The target was a glyoxalase family protein from Selenomonas artemidis.

Target sequence: MIQIRHAGIYVRDLLQMQTFYRQVFHMHVICDREELKNELRGVLTGTPDARILITKLITPQGKVSGYGDMVELLEVRSLTENKSSDDADHPTIPCNSITAAGTIHLCFAVDDLTETLSVLETYGGRILIPATVLDNGRSCAFAADPEGNILEIIE

Starting minibinder sequence: SEELEELLERYRGLSREEIIELVIEDVIRRLKELGEDSPQDKAEARAVVEDWAADFTDEEVVEFFENLLKNPDMFDYLYEKIRNLRRRQ

Predicted complex (target, then binder):
Amino acid sequence: MIQIRHAGIYVRDLLQMQTFYRQVFHMHVICDREELKNELRGVLTGTPDARILITKLITPQGKVSGYGDMVELLEVRSLTENKSSDDADHPTIPCNSITAAGTIHLCFAVDDLTETLSVLETYGGRILIPATVLDNGRSCAFAADPEGNILEIIE
Amino acid sequence: SEELEELLERYRGLSREEIIELVIEDVIRRLKELGEDSPQDKAEARAVVEDWAADFTDEEVVEFFENLLKNPDMFDYLYEKIRNLRRRQ
């Protein structure tokens, strides 16, 4: 069997980002800020001194099925000497950058797009393309999470 | 759906609480296979399962139990939750 089990997102602020996904998409925490302690840590970070903290989130439907619908949020610590403390390191992405090659976005199917977008803005997200009714009758919006990762949200 | 109706028929006569007990028993059995069978291990398993399923509908509780039996990832998620709970104490 093949499935998409999770999407991994590298983040600067793990607590803010997990709060966003928990509140906007009703995701449940499987593990909260656990340190990755396997051989991949050194390879991924390029140094034995780096640490990776992981929060694993699962959708309500994934809790019932066990077939994924997970987001993993990964914070790499020990890069603080290279880190800028301002917004320049994670800028807001305008709509035209959505089409750049190599860009990935997640799509969440939700029951109430209007409510989801309202909660999203409350928790630091931005609406990039407002809710638009498509030819097939479904409503779709594009937004960004607090760190500028692109989200498609469809009702 | 027809598949859900067949699953409900299989567990006909069991209350939601009885099905949750079957889930807890299966999780405890798997923990025992990992060498984790203390009274505290069992209490943590119960707490995690009850919290995990607290917002499930009656139909979802049946599906949850069936998926625990069929999908190895389900136990992995519950076990990760148990392990994470221990680390946060």

All structures and changes in binding described here were predicted by a computer model, and none was measured in the lab.

The first mutant of the binder, E63K/D76N, left predicted binding essentially unchanged. Position 63, on the binder's helix 4, only grazed the target's V64 with either charge. On helix 5, D76 had brushed the target's R5, and asparagine made no lasting contact. Both positions seemed too peripheral to matter much, and the starting design remained the incumbent, the base for further mutations.

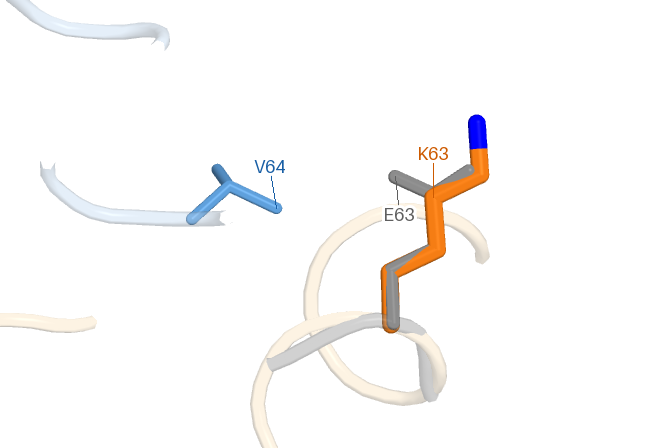
E63K beside the target's V64, with the old side chain in gray, the new one in orange and the target residue in blue. Throughout, dashed lines are the polar contacts of just the one model drawn; a bond that most other predictions lack is treated as absent in the text.

N71D/N84K also had little effect on predicted affinity and was not kept. In the binder's loop before helix 5, N71 had hydrogen-bonded to the backbone of the target's S65 and G66, whereas aspartate bonded to the target's Y67. On helix 5, lysine at 84 traded a hydrogen bond to the target's D32 backbone for a salt bridge with nearby E34. The binder shifted position, and the gains may have offset the losses.

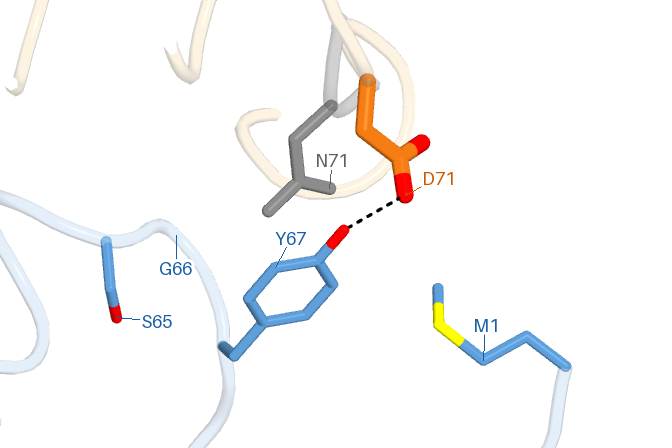
N71D with the target's M1, S65, G66 and Y67.

With E60I/R87S, predicted binding stayed about level, so the incumbent stood. Isoleucine at 60, on helix 4, rested against the target's V64 as glutamate had. Serine at 87, near the end of helix 5, gave up arginine's salt bridge to the target's E34. Perhaps that charge pair was worth little, or small gains elsewhere covered for it.

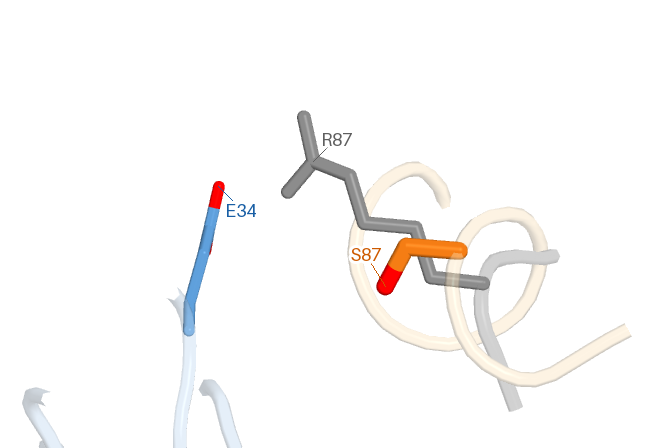
R87S and the target's E34.

For D41E/N84Q, the predicted effect was neutral, and neither mutation was carried forward. Position 41, on helix 3, stayed clear of the target before and after. Glutamine at 84 offered the same amide on a longer arm, still lying against the target's C31 and D32 and hydrogen-bonding to the D32 backbone.

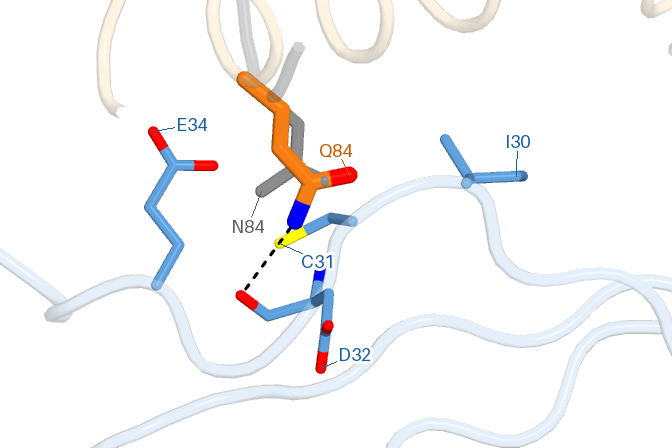
N84Q alongside the target's I30, C31, D32 and E34.

E63I/E80D was about as likely to bind as the incumbent, by the model, and did not replace it. Isoleucine at 63 made fuller contact with the target's V64, but that valine lost its hydrogen bond with the binder's N67 and its packing with the binder's M74. On helix 5, aspartate at 80 preserved the salt bridge to the target's K56 while leaning on the target's C31 instead of I30.

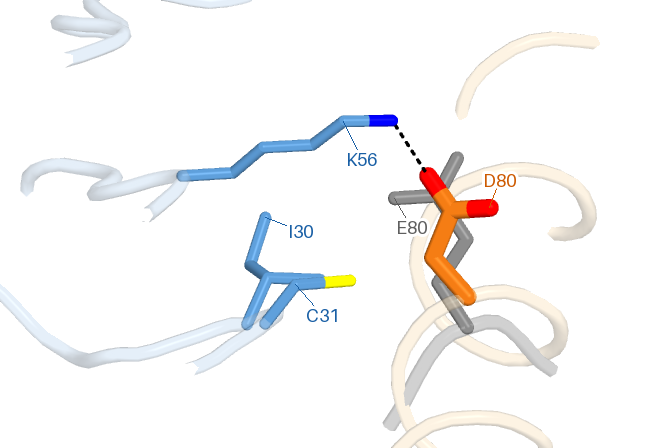
E80D among the target's I30, C31 and K56.

For F56Y/E63D/N67S, predicted affinity fell sharply. The model could not place this mutant with confidence, so only the old contacts offered clues. F56, in the binder's loop after helix 3, had lain against the target's K63 and V64. N67, on helix 4, had hydrogen-bonded to the target's V64 backbone and touched S65. Serine may have been too short to keep that bond, although the mutations could not be judged separately.

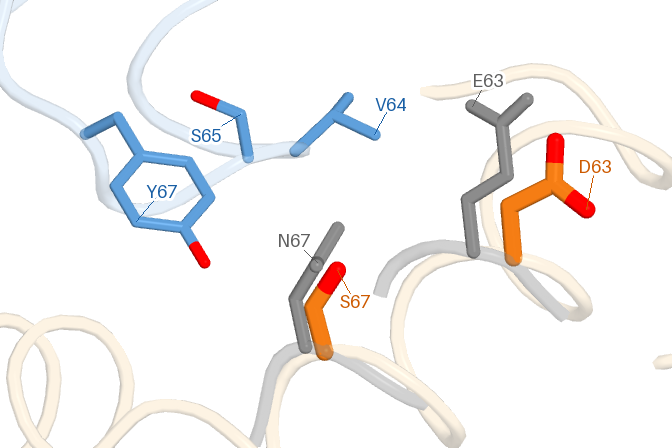
N67S and E63D near the target's V64, S65 and Y67, with the mutant laid onto the incumbent's pose.

F64D/M74Y was a much poorer predicted binder, with no reliable placement on the target. The binder's F64, on helix 4, had only skimmed the target's K63 and V64, while M74, on helix 5, had fitted against the target's V64, S65 and G66. A charge at 64 might have disturbed the binder's own packing, or a rigid ring at 74 might have crowded the target's backbone.

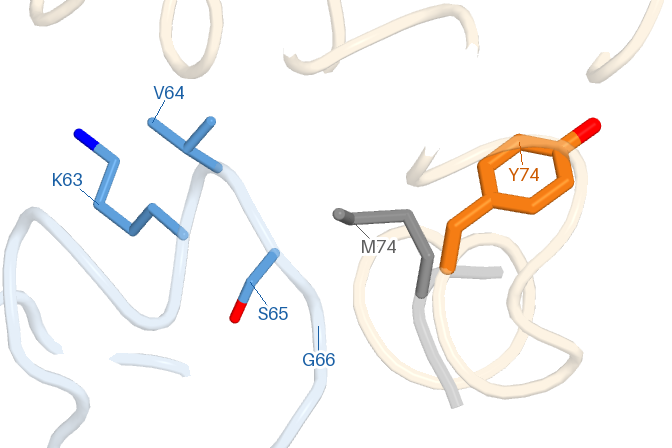
M74Y superimposed on the incumbent's pose, beside the target's K63, V64, S65 and G66.

F64V/N84R greatly reduced predicted binding and left the binding mode uncertain. Arginine replaced an amide that had bonded to the target's D32 backbone, but earlier mutants had tolerated lysine and glutamine there. Suspicion therefore fell more on the loss of the binder's F64, whose ring may have supported the fold, though this pair could not prove it.

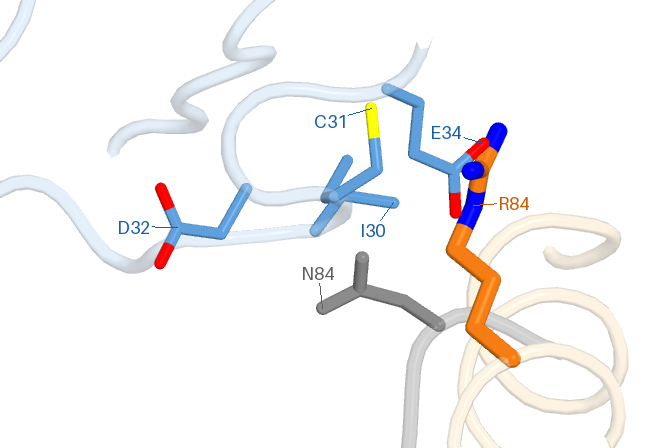
N84R overlaid on the incumbent's pose, with the target's I30, C31, D32 and E34.

M74L/R88Q improved predicted binding and became the incumbent. Leucine at 74 kept a contact with the target's G66, though it no longer reached V64 or S65. At the end of helix 5, R88 had formed a salt bridge with the target's D32 but also sat close to the target's positively charged R33. Neutral glutamine hydrogen-bonded to D32, plausibly keeping a partner while shedding the repulsion. The binder's Y77 also gained a hydrogen bond to the target's R5. Either mutation could have supplied the benefit.

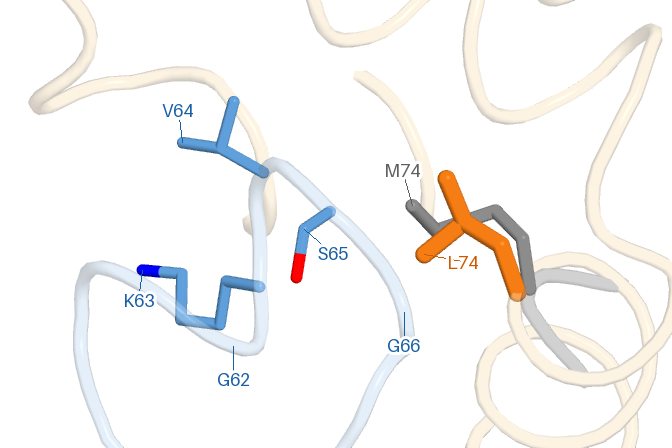
M74L facing the target's G62 through G66.

With E80I/N84D, predicted affinity rose, and both mutations were kept. Isoleucine at 80 exchanged the salt bridge to the target's K56 for packing against the target's I30, and covering that hydrophobic side chain may have been worth more than the charge pair. Aspartate at 84 retained asparagine's contact with the target's C31 and its bond to the D32 backbone, to which the binder's Q88 now bonded too. Each mutation's share remained unknown.

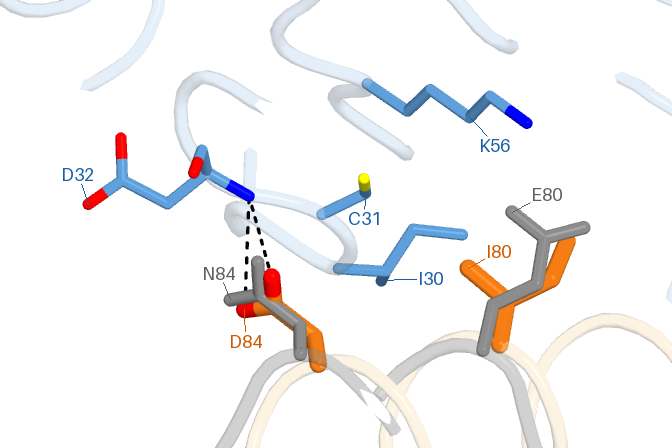
N84D and E80I with the target's I30, C31, D32 and K56.

D41E/Y77N had a strongly negative predicted effect. On helix 5, Y77 had hydrogen-bonded to the target's R5 and spread across a patch formed by R5, I30, I58, G66 and M70. Asparagine held none of these contacts, the binder moved, and its N71 lost the bonds to the target's S65 and G66 backbone. Since position 41 stayed out of contact and D41E had been tolerated before, losing the ring was the likelier cause in this setting.

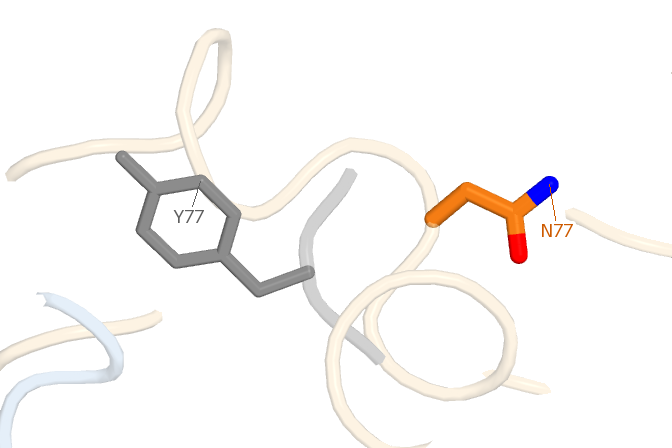
Y77N with the old binder laid onto the new pose, where no target residue is near enough to be drawn.

With E60D/N67Y, predicted affinity dropped steeply, and the model found no convincing fit. The binder's E60 had rested on the target's V64, but that position had already accepted isoleucine. Tyrosine at 67 seemed the larger disruption, putting a bulky ring where a small amide had bonded to the target's backbone, though neither mutation was tested alone.

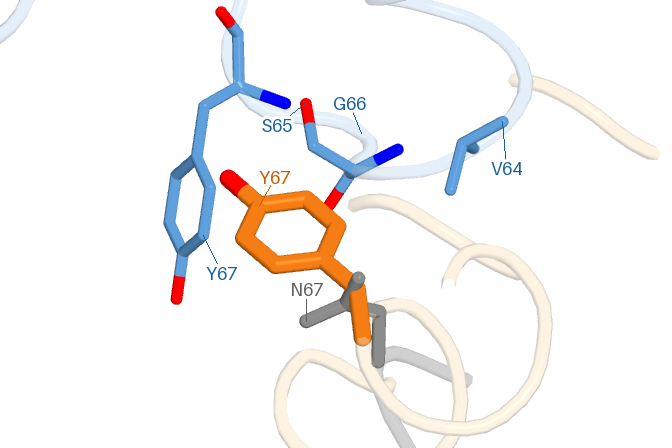
N67Y overlaid on the incumbent's pose, next to the target's V64, S65, G66 and Y67.

L22M/W52F was far less likely to bind, by the model. Position 22, on helix 2, made no regular contact with the target in either form. On helix 3, W52 had packed against the target's I30 and K63 and donated a hydrogen bond to the K63 backbone. Phenylalanine still touched K63 and bonded to it through its own backbone, but lacked the ring NH for the other bond and missed I30. Those losses were a plausible cause, though L22M might also have affected the fold.

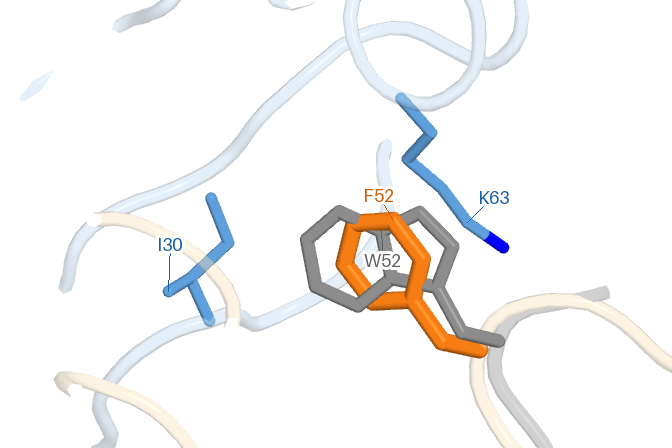
W52F with the target's I30 and K63.

K42R/F56M/Y77N was a better predicted binder and took over as the incumbent. Position 42, on helix 3, stayed off the target, and methionine at 56 lay against the target's K63 and V64 as phenylalanine had. This time asparagine at 77 kept the hydrogen bond to the target's R5, and the binder held its position, its D55 gaining a bond to the target's H28. A more flexible side chain at 56 may have let the interface settle differently, but the contacts did not fully explain why Y77N fared so differently in this company.

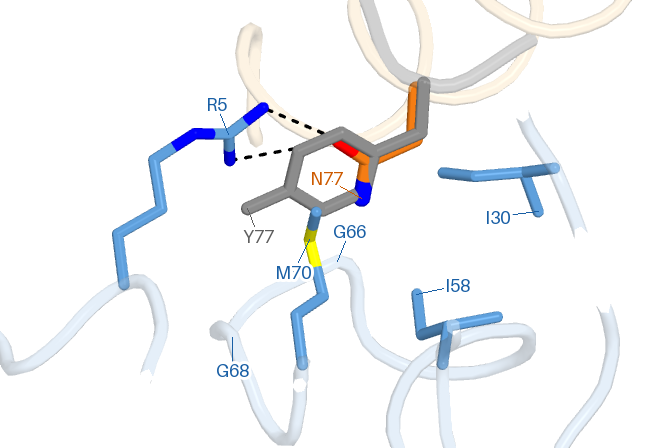
Y77N amid the target's R5, I30, I58, G66, G68 and M70.

N67Y/D84W/R87N reduced predicted binding severely, leaving no trustworthy arrangement to inspect. All three replaced residues had hydrogen-bonded to the target's backbone, N67 at V64 and both D84 and R87 at D32. Two large rings may have fitted poorly at such close polar contacts, and N67Y had featured in a steep drop before.

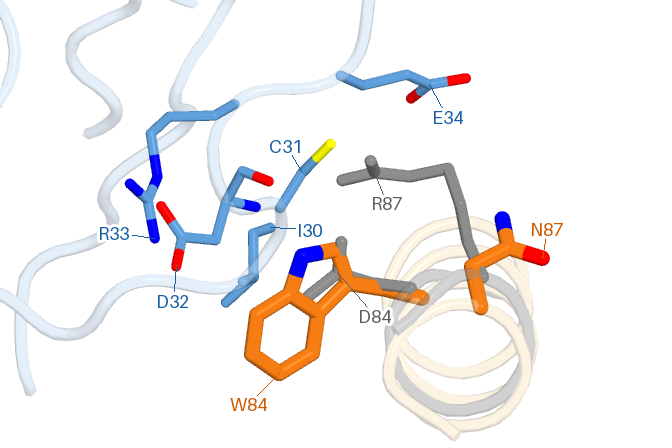
D84W and R87N laid onto the incumbent's pose, along the target's I30 through E34.

For W52F/L74G/D84Q, the predicted effect was strongly negative. Phenylalanine at 52 reached the target's I30 this time but again lacked the side-chain bond to the K63 backbone. Glycine at 74 hardly met the target's G66 and may have loosened helix 5. Glutamine at 84 preserved its position's contacts, making the other two mutations likelier causes.

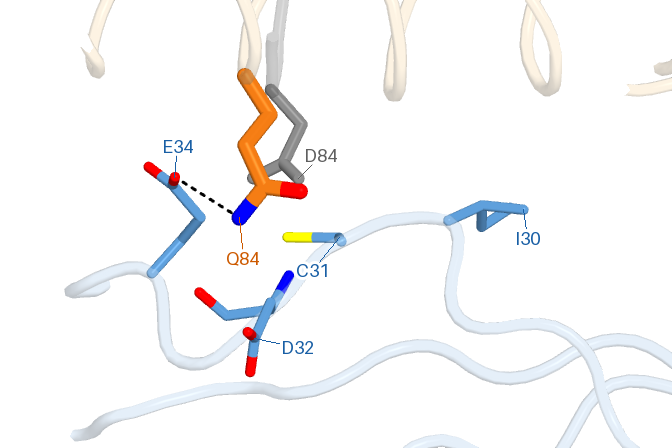
D84Q beside the target's I30, C31, D32 and E34.

F64Y/L74E/N77Q was a far poorer predicted binder that the model could not seat reliably. It put a charge where leucine had covered the target's G66, lengthened the amide that had bonded to the target's R5, and added a hydroxyl to the binder's F64. Any of these could have contributed.

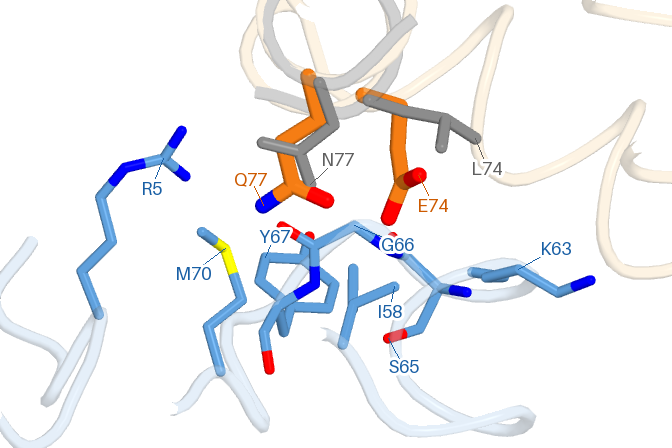
N77Q and L74E superimposed on the incumbent's pose, near the target's R5, I58, S65, G66 and M70.

With N67D/Q88L, predicted affinity fell a long way, and the binder's placement was uncertain. Both amides had hydrogen-bonded to the target's backbone, at V64 and D32 respectively. Neither a charged aspartate nor a leucine side chain can donate a hydrogen bond, which may have accounted for the loss.

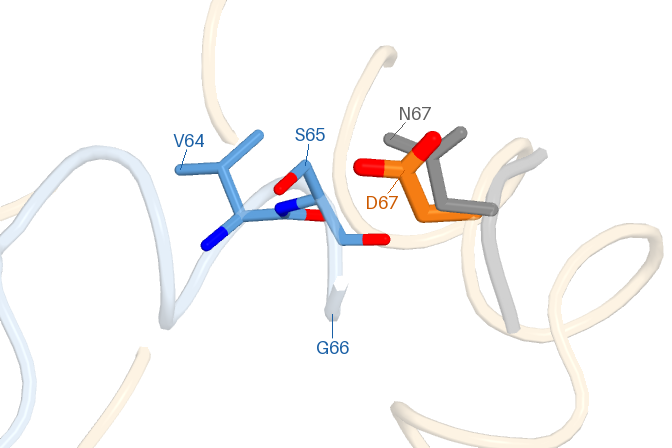
N67D laid onto the incumbent's pose, with the target's V64, S65 and G66.

The best design overall carried K42R/F56M/M74L/Y77N/E80I/N84D/R88Q. It was a far better predicted binder than the starting design, with a confidently modelled interface.

Final sequence: SEELEELLERYRGLSREEIIELVIEDVIRRLKELGEDSPQDRAEARAVVEDWAADMTDEEVVEFFENLLKNPDLFDNLYIKIRDLRRQQ

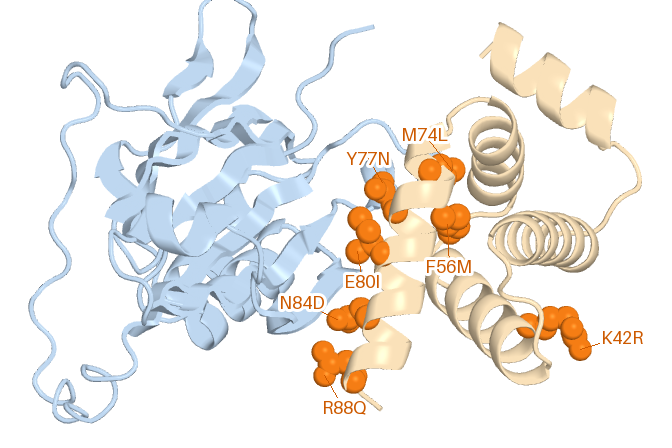
The whole final complex, with the target in pale blue, the binder in pale orange and the side chains that differ from the start as orange spheres.

The predictions favored a binder that gripped two stretches of this target, largely through their backbone. At the target's K63 to Y67, they favored tryptophan at binder position 52 for packing and hydrogen bonding, asparagine at 67, and nonpolar methionine at 56 and leucine at 74. The binder's D55 paired with the target's K63, while its N71 added backbone bonds but tolerated aspartate. Along the target's V29 to E34, the preferred helix 5 placed hydrophobic I80 over the target's I30 and offered polar K81, D84, R87 and Q88 to the backbone. The binder's D73 and N77 held the target's R5, although asparagine at 77 was favored only alongside K42R/F56M.

Every mutant that replaced the binder's W52, F64 or N67, or put tyrosine, glycine or glutamate at 74, had much lower predicted affinity. Those changes always came with others, but they were the ones the predictions gave most reason to avoid.